A tyrosine sits midway along a β-strand of the target, a ubiquitin-like domain-containing protein from Entamoeba, offering a binder both its backbone and its aromatic ring.

Target sequence: MVCCFSIKRAKQTYYIVVVPSDTIGIVKQRLALVAGCAPELIGILSSDNKTLMSDDTQLGVSVEVGSLFYFLLRTQNGYEPLQIIDLV

Starting minibinder, 72 residues: EAAWRRTARWALRQIEPEIARVVLALASRIFDRYPRPRASARRDPRHGILILQIRPDDGRLFTILAPLRPPQ

Predicted structure:
Amino acid sequence: MVCCFSIKRAKQTYYIVVVPSDTIGIVKQRLALVAGCAPELIGILSSDNKTLMSDDTQLGVSVEVGSLFYFLLRTQNGYEPLQIIDLV
Amino acid sequence: EAAWRRTARWALRQIEPEIARVVLALASRIFDRYPRPRASARRDPRHGILILQIRPDDGRLFTILAPLRPPQ
Repeated sequence: MVCCFSIKRAKQTYYIVVVPSDTIGIVKQRLALVAGCAPELIGILSSDNKTLMSDDTQLGVSVEVGSLFYFLLRTQNGYEPLQIIDLV
Repeated sequence: EAAWRRTARWALRQIEPEIARVVLALASRIFDRYPRPRASARRDPRHGILILQIRPDDGRLFTILAPLRPPQ
């Protein structure tokens, strides 16, 4: 069983193919490799844009396949503001 | 185009067939919708992932991460 996690930030879109037993923490680790930052600096917002997702959240149990998520980078002053560019 | 199809064919051999179907569907959709995309692929065996990047001429970047086949 295979899931795909879609993450957008500005003009970048990341598709992270995972299995249902993977967690948000695994997604952050993979995203960090291509984003050029430490995984501890990555926050992933829930699909309602209100809540940062816990690293322990299992994707196949708590998240619908194909959901769109946004990631934020942590700075010294907190997370950067959500940057959404409506891309077709 | 022939260059991206060679990149895709190489990349799809690095991953399990079920994962490959998802990756190909995503890549094909990007190539159909965005201008003059260029594609590249690389392996990160230390982290066990395939990294496929598709860069259209409009400044966007699409990055697809997929787990590599486990070693035999």

That tyrosine is Y15. The binder's third strand pairs with the target's backbone at K11, T13, Y15 and V17, while its second helix covers target V2, Y15 and V17. Its second strand meets the target helix bearing R30, L33 and V34. All structures and binding effects here are predicted by computation, not measured in a laboratory.

Round 1 swaps I to L at position 49, and computed binding holds level. On the binder's second strand, isoleucine rests against target R30 and L33, whereas leucine reaches only R30. Binder R60 also leaves target L87. Neither loss appears costly, and the starting sequence remains the best design so far.

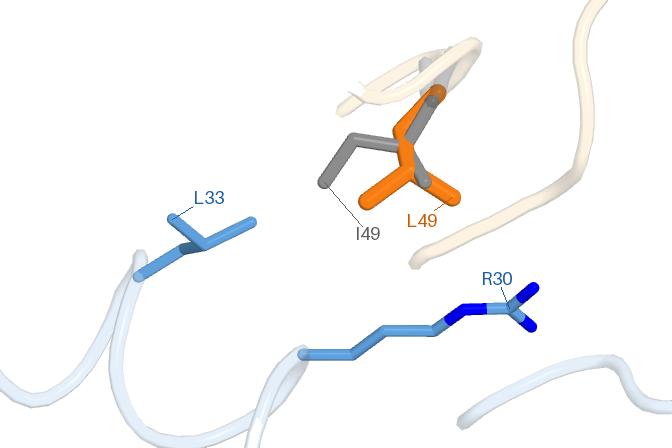
I to L at position 49 beside target R30 and L33, with the old side chain gray, the new one orange and target residues blue. These views use one predicted model apiece and draw its polar contacts as dashes; the text counts only contacts that most of the models share.

In round 2, E to D at position 18 leaves computed binding about the same. The shorter acid still touches target V2 from the second helix, so glutamate's extra reach seems unnecessary. Binder R60 again loses target L87.

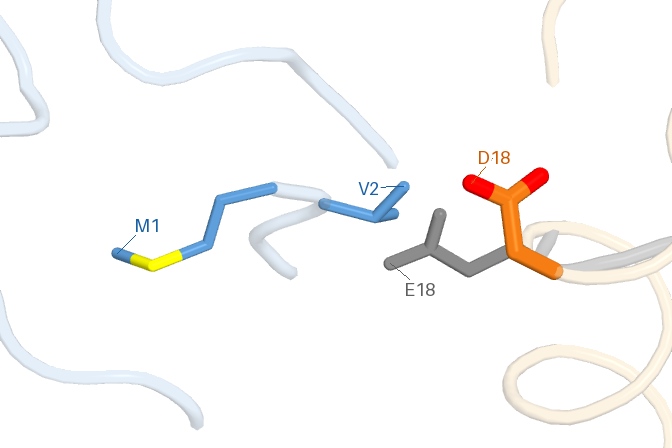
E to D at position 18, near target M1 and V2.

Round 3 combines I to F at position 19 with L to R at position 61, and computed binding is steady. Phenylalanine covers target V2 and V17, as isoleucine does. On the third strand, arginine gives up leucine's contact with target Q12 but retains the backbone hydrogen bonds to K11 and T13, which need no particular side chain.

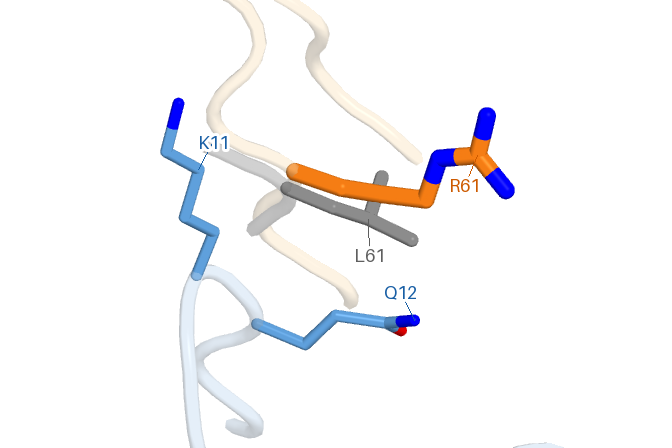
L to R at position 61, with target K11 and Q12.

With A to V at position 66 in round 4, computed binding hardly moves. Either side chain lies against target V17 from the third strand. Elsewhere, binder R60 trades its contact with target L87 for a salt bridge to D86, with no evident net benefit.

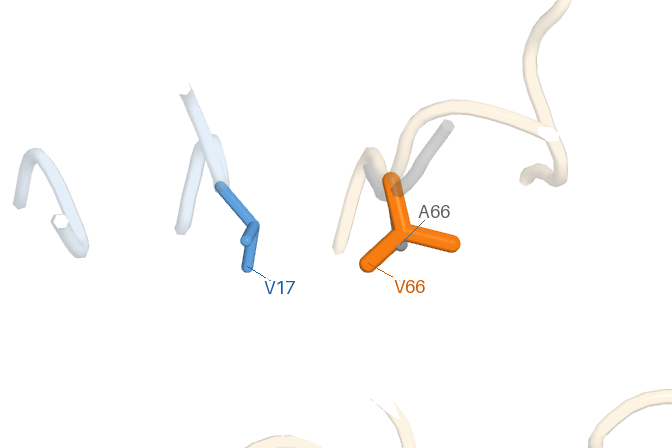
A to V at position 66, next to target V17.

Round 5 tries I to M at position 19 and V to W at position 22. Computed binding stays level. Methionine keeps the contacts with target V2 and V17. Where valine only grazes target C4 and V17, tryptophan spreads over V2, C3 and C4 and hydrogen-bonds to the V2 backbone. Binder P67 loses target V17, however, which may offset the helix's wider coverage.

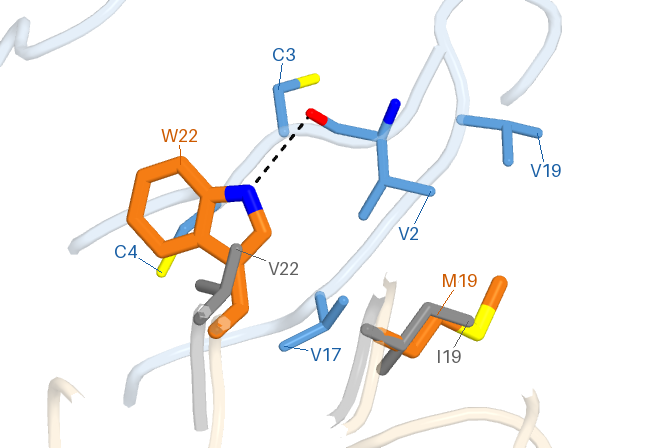
V to W at position 22 and I to M at position 19, among target V2, C3, C4, V17 and V19.

The swap in round 6, F to Y at position 62, makes no real difference to computed binding. Both rings sit against target T13 from the third strand, and the added hydroxyl finds no hydrogen-bond partner on the target. Binder L26 picks up target C4 without apparent reward.

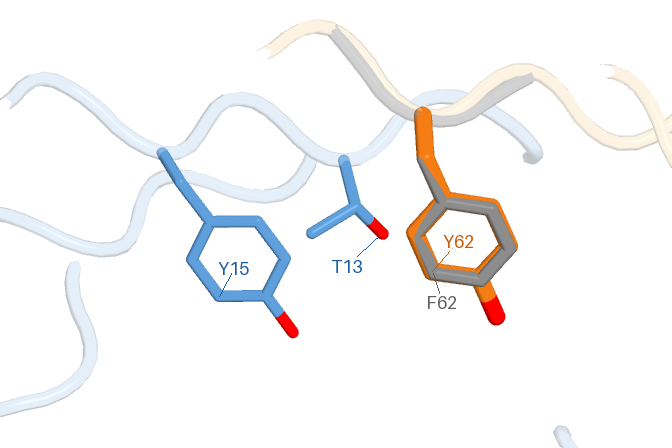
F to Y at position 62, with target T13 and Y15.

Round 7 pairs L to Y at position 61 with I to V at position 64, and computed binding is essentially unchanged. Tyrosine preserves leucine's backbone pairing and its contact with target Q12, while the smaller valine still reaches target Y15.

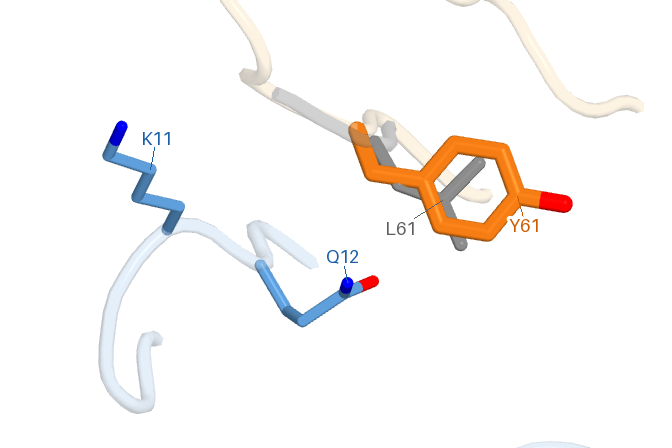
L to Y at position 61, beside target K11 and Q12.

In round 8, V to D at position 22 and I to V at position 30 leave computed binding flat. The original helix residues only brush the target, the first at C4 and V17 and the second at Y15, and neither replacement holds a lasting contact. Binder F62 gains target Y15. Both swapped positions seem peripheral in this design.

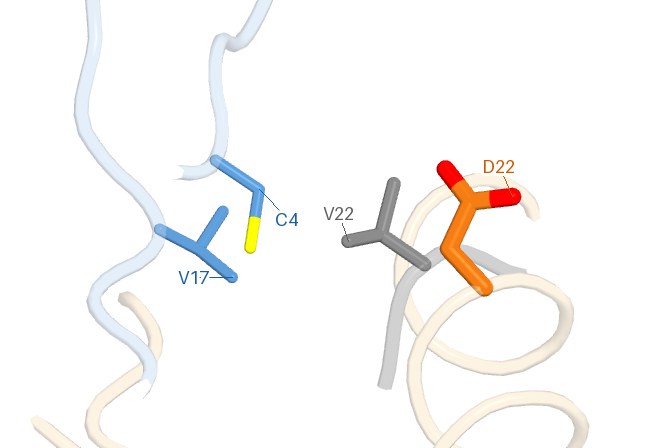
V to D at position 22, near target C4 and V17.

Round 9 swaps L to I at position 65, with no appreciable shift in computed binding. Isoleucine loses target I16 but keeps the backbone bonds to Y15 and V17 and the contacts with R30 and V34. A similarly sized hydrophobic residue apparently serves just as well between the target's strand and helix.

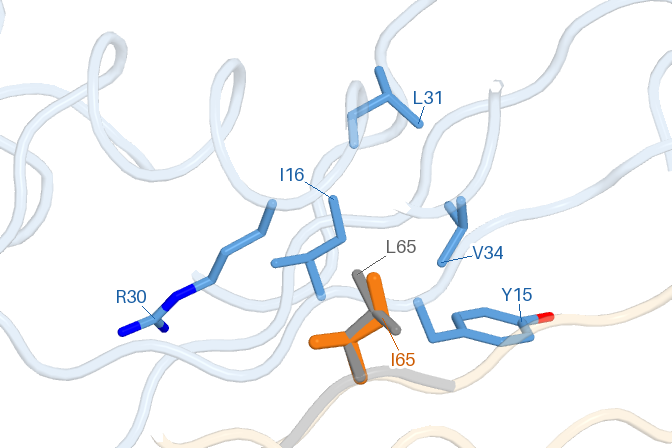
L to I at position 65, among target Y15, I16, R30, L31 and V34.

For D to G at position 58, in round 10, computed binding stays put. This loop residue only skims target K11 in either form, so removing the acid probably takes little from the interface.

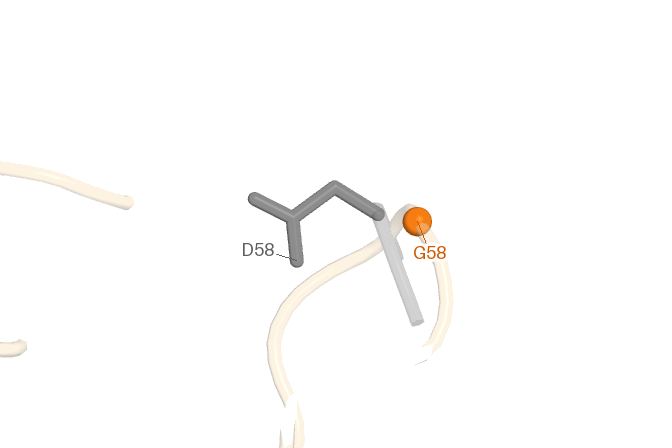
D to G at position 58, with no target residue close enough to draw.

Round 11 brings I to E at position 30 together with H to N at position 47, and computed binding holds. Glutamate, like isoleucine, is at the fringe of target Y15. In the loop, asparagine takes over histidine's contact with target L33.

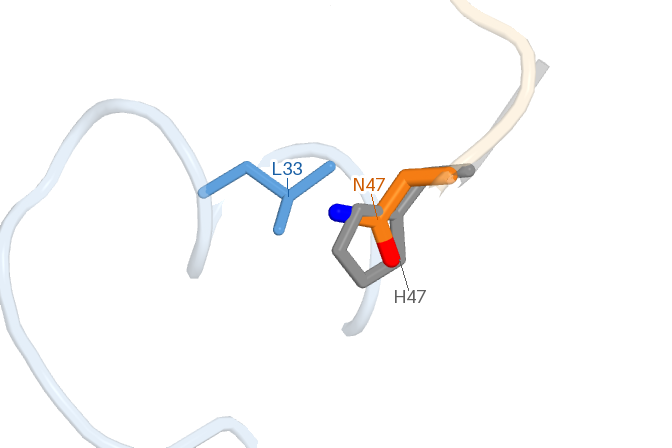
H to N at position 47, beside target L33.

Round 12 takes H to N at position 47 alone, and computed binding is again level. The contact with target L33 persists, suggesting that it does not require a ring. No swap has been carried forward up to this point.

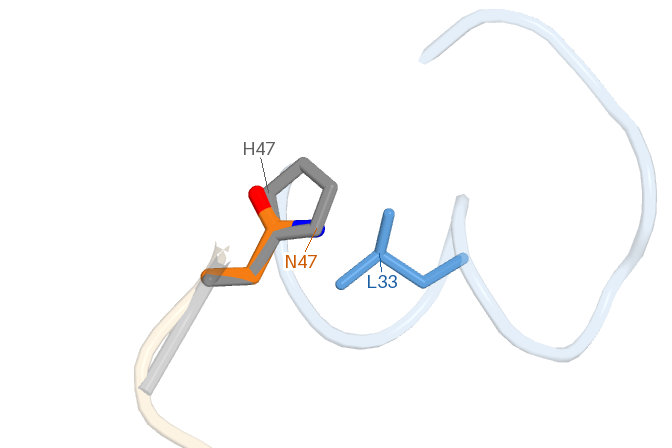
H to N at position 47 as a single swap, with target L33.

Round 13 combines L to G at position 24 with I to L at position 49, and computed binding goes up sharply. Position 24, in the second helix, has no stable target contact before or after. Binder L49 keeps target R30 and loses L33, and binder R60 lets go of target L87, just as in round 1.

Since the swap at 49 is neutral alone, the glycine is implicated, either by itself or together with L49. The contacts do not explain the gain, and glycine usually destabilizes helices, so an effect on how the binder folds is only a guess. Both swaps are carried forward in the new best design so far.

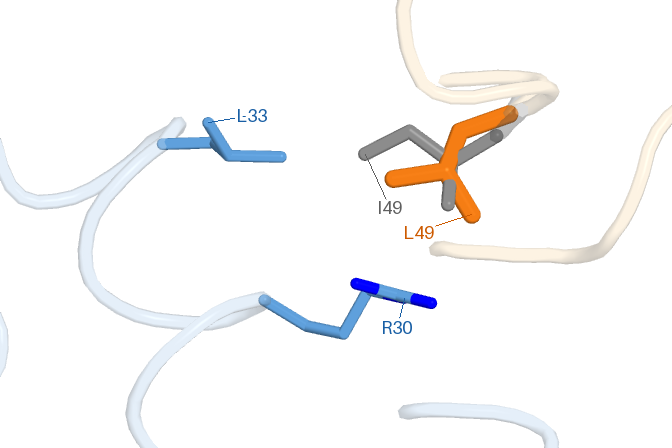
I to L at position 49, with target R30 and L33.

Round 14 combines L to Y at position 61 with T to L at position 63, and computed binding goes down steeply from the best design so far. Both third-strand positions keep their backbone hydrogen bonds. Tyrosine adds a contact with target Q12 that L61 lacks in this design, and leucine meets target Y14 and V34 as threonine does.

These contacts give no reason for the drop. Two larger side chains on the same face of a strand might crowd each other, but tyrosine is tolerated in round 7, and neither swap can be blamed alone. Both are set aside.

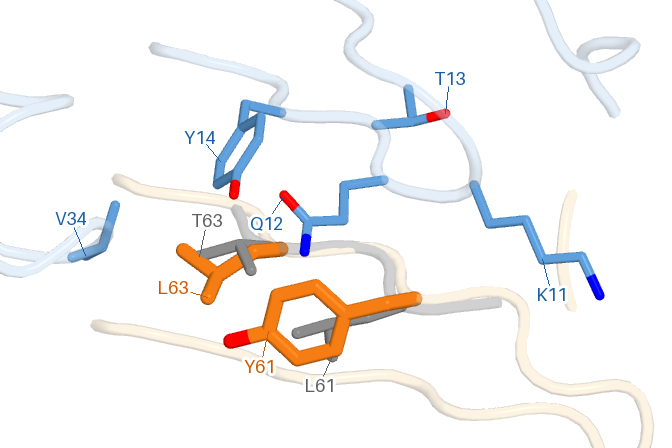
T to L at position 63 and L to Y at position 61, with target K11, Q12, T13, Y14 and V34.

With D to Y at position 58 in round 15, computed binding goes down. In the best design so far, D58 makes a backbone hydrogen bond to target K11, whereas tyrosine has no persistent target contact. The bulky ring may shift the loop and break that bond. This would fit the harmless glycine of round 10, where there is no such bond to lose. Aspartate stays.

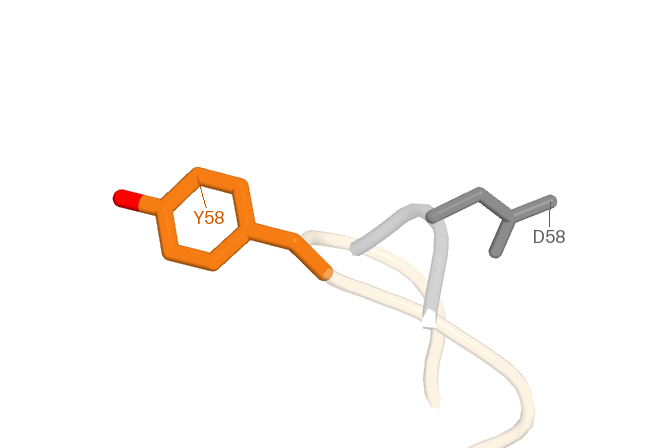
D to Y at position 58, with no target residue near enough to show.

Round 16 swaps I to S at position 19, and computed binding goes up. Isoleucine presses on target V2 and V17 from the second helix, while serine scarcely reaches them, and binder R60 regains target L87. Phenylalanine and methionine, each tried alongside another swap, bring no gain here. A small residue may let the helix settle more comfortably, though the contacts alone do not establish this. Serine joins G24 and L49 in the best design so far.

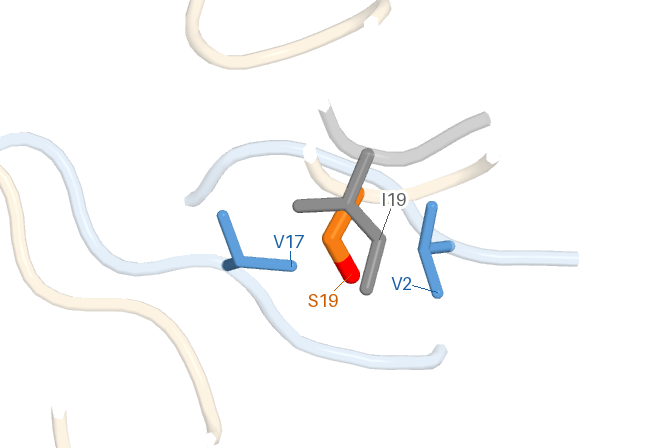
I to S at position 19, near target V2 and V17.

In round 17, T to L at position 63 leaves computed binding about where it is. Leucine keeps the backbone bonds to target T13 and Y15 and the contacts with Y14 and V34, while binder L26 loses target C4. The drop in round 14 therefore probably depends on the accompanying tyrosine or the surrounding sequence. Threonine is retained.

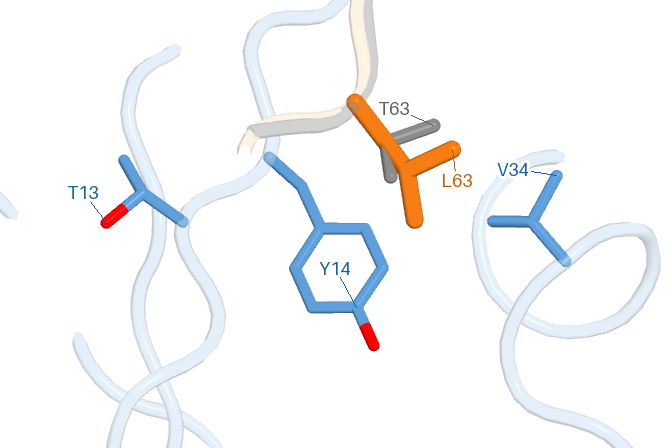
T to L at position 63, with target T13, Y14 and V34.

The best design overall comes from round 16, carrying I to S at position 19, L to G at position 24 and I to L at position 49. Its computed binding is far above that of the start, and its interface is predicted with confidence.

Final sequence: EAAWRRTARWALRQIEPESARVVGALASRIFDRYPRPRASARRDPRHGLLILQIRPDDGRLFTILAPLRPPQ

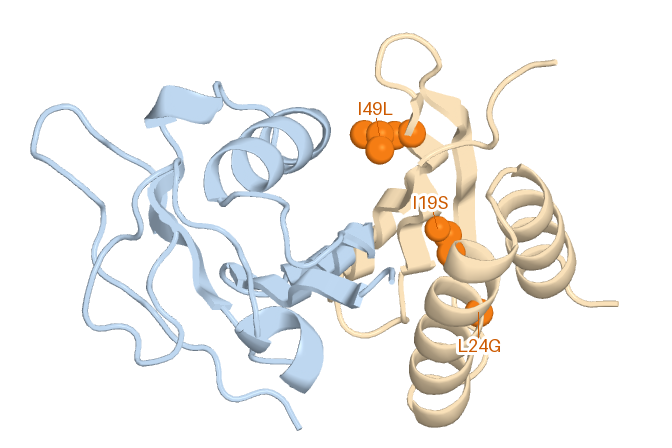
The whole final complex, with the target pale blue, the binder pale orange and side chains that differ from the start as orange spheres.

Against this target, the predictions favor a binder strand whose positions 61, 63 and 65 pair with the target backbone from K11 to V17. Leucine suits 61, threonine suits 63, and leucine or isoleucine suits 65. Hydrophobic side chains surround this pairing: binder L26, I30, F62 and I64 gather around target Y15, binder A66 and P67 meet target V17, and binder L49, I51 and L65 cover the target helix at R30 and V34.

The predictions also favor a small serine at binder position 19, glycine at 24 in company with leucine at 49, and aspartate at 58, whose loop reaches target K11. They argue against tyrosine at 58 and against enlarging 61 and 63 together, and they show no benefit from extra bulk near target V2.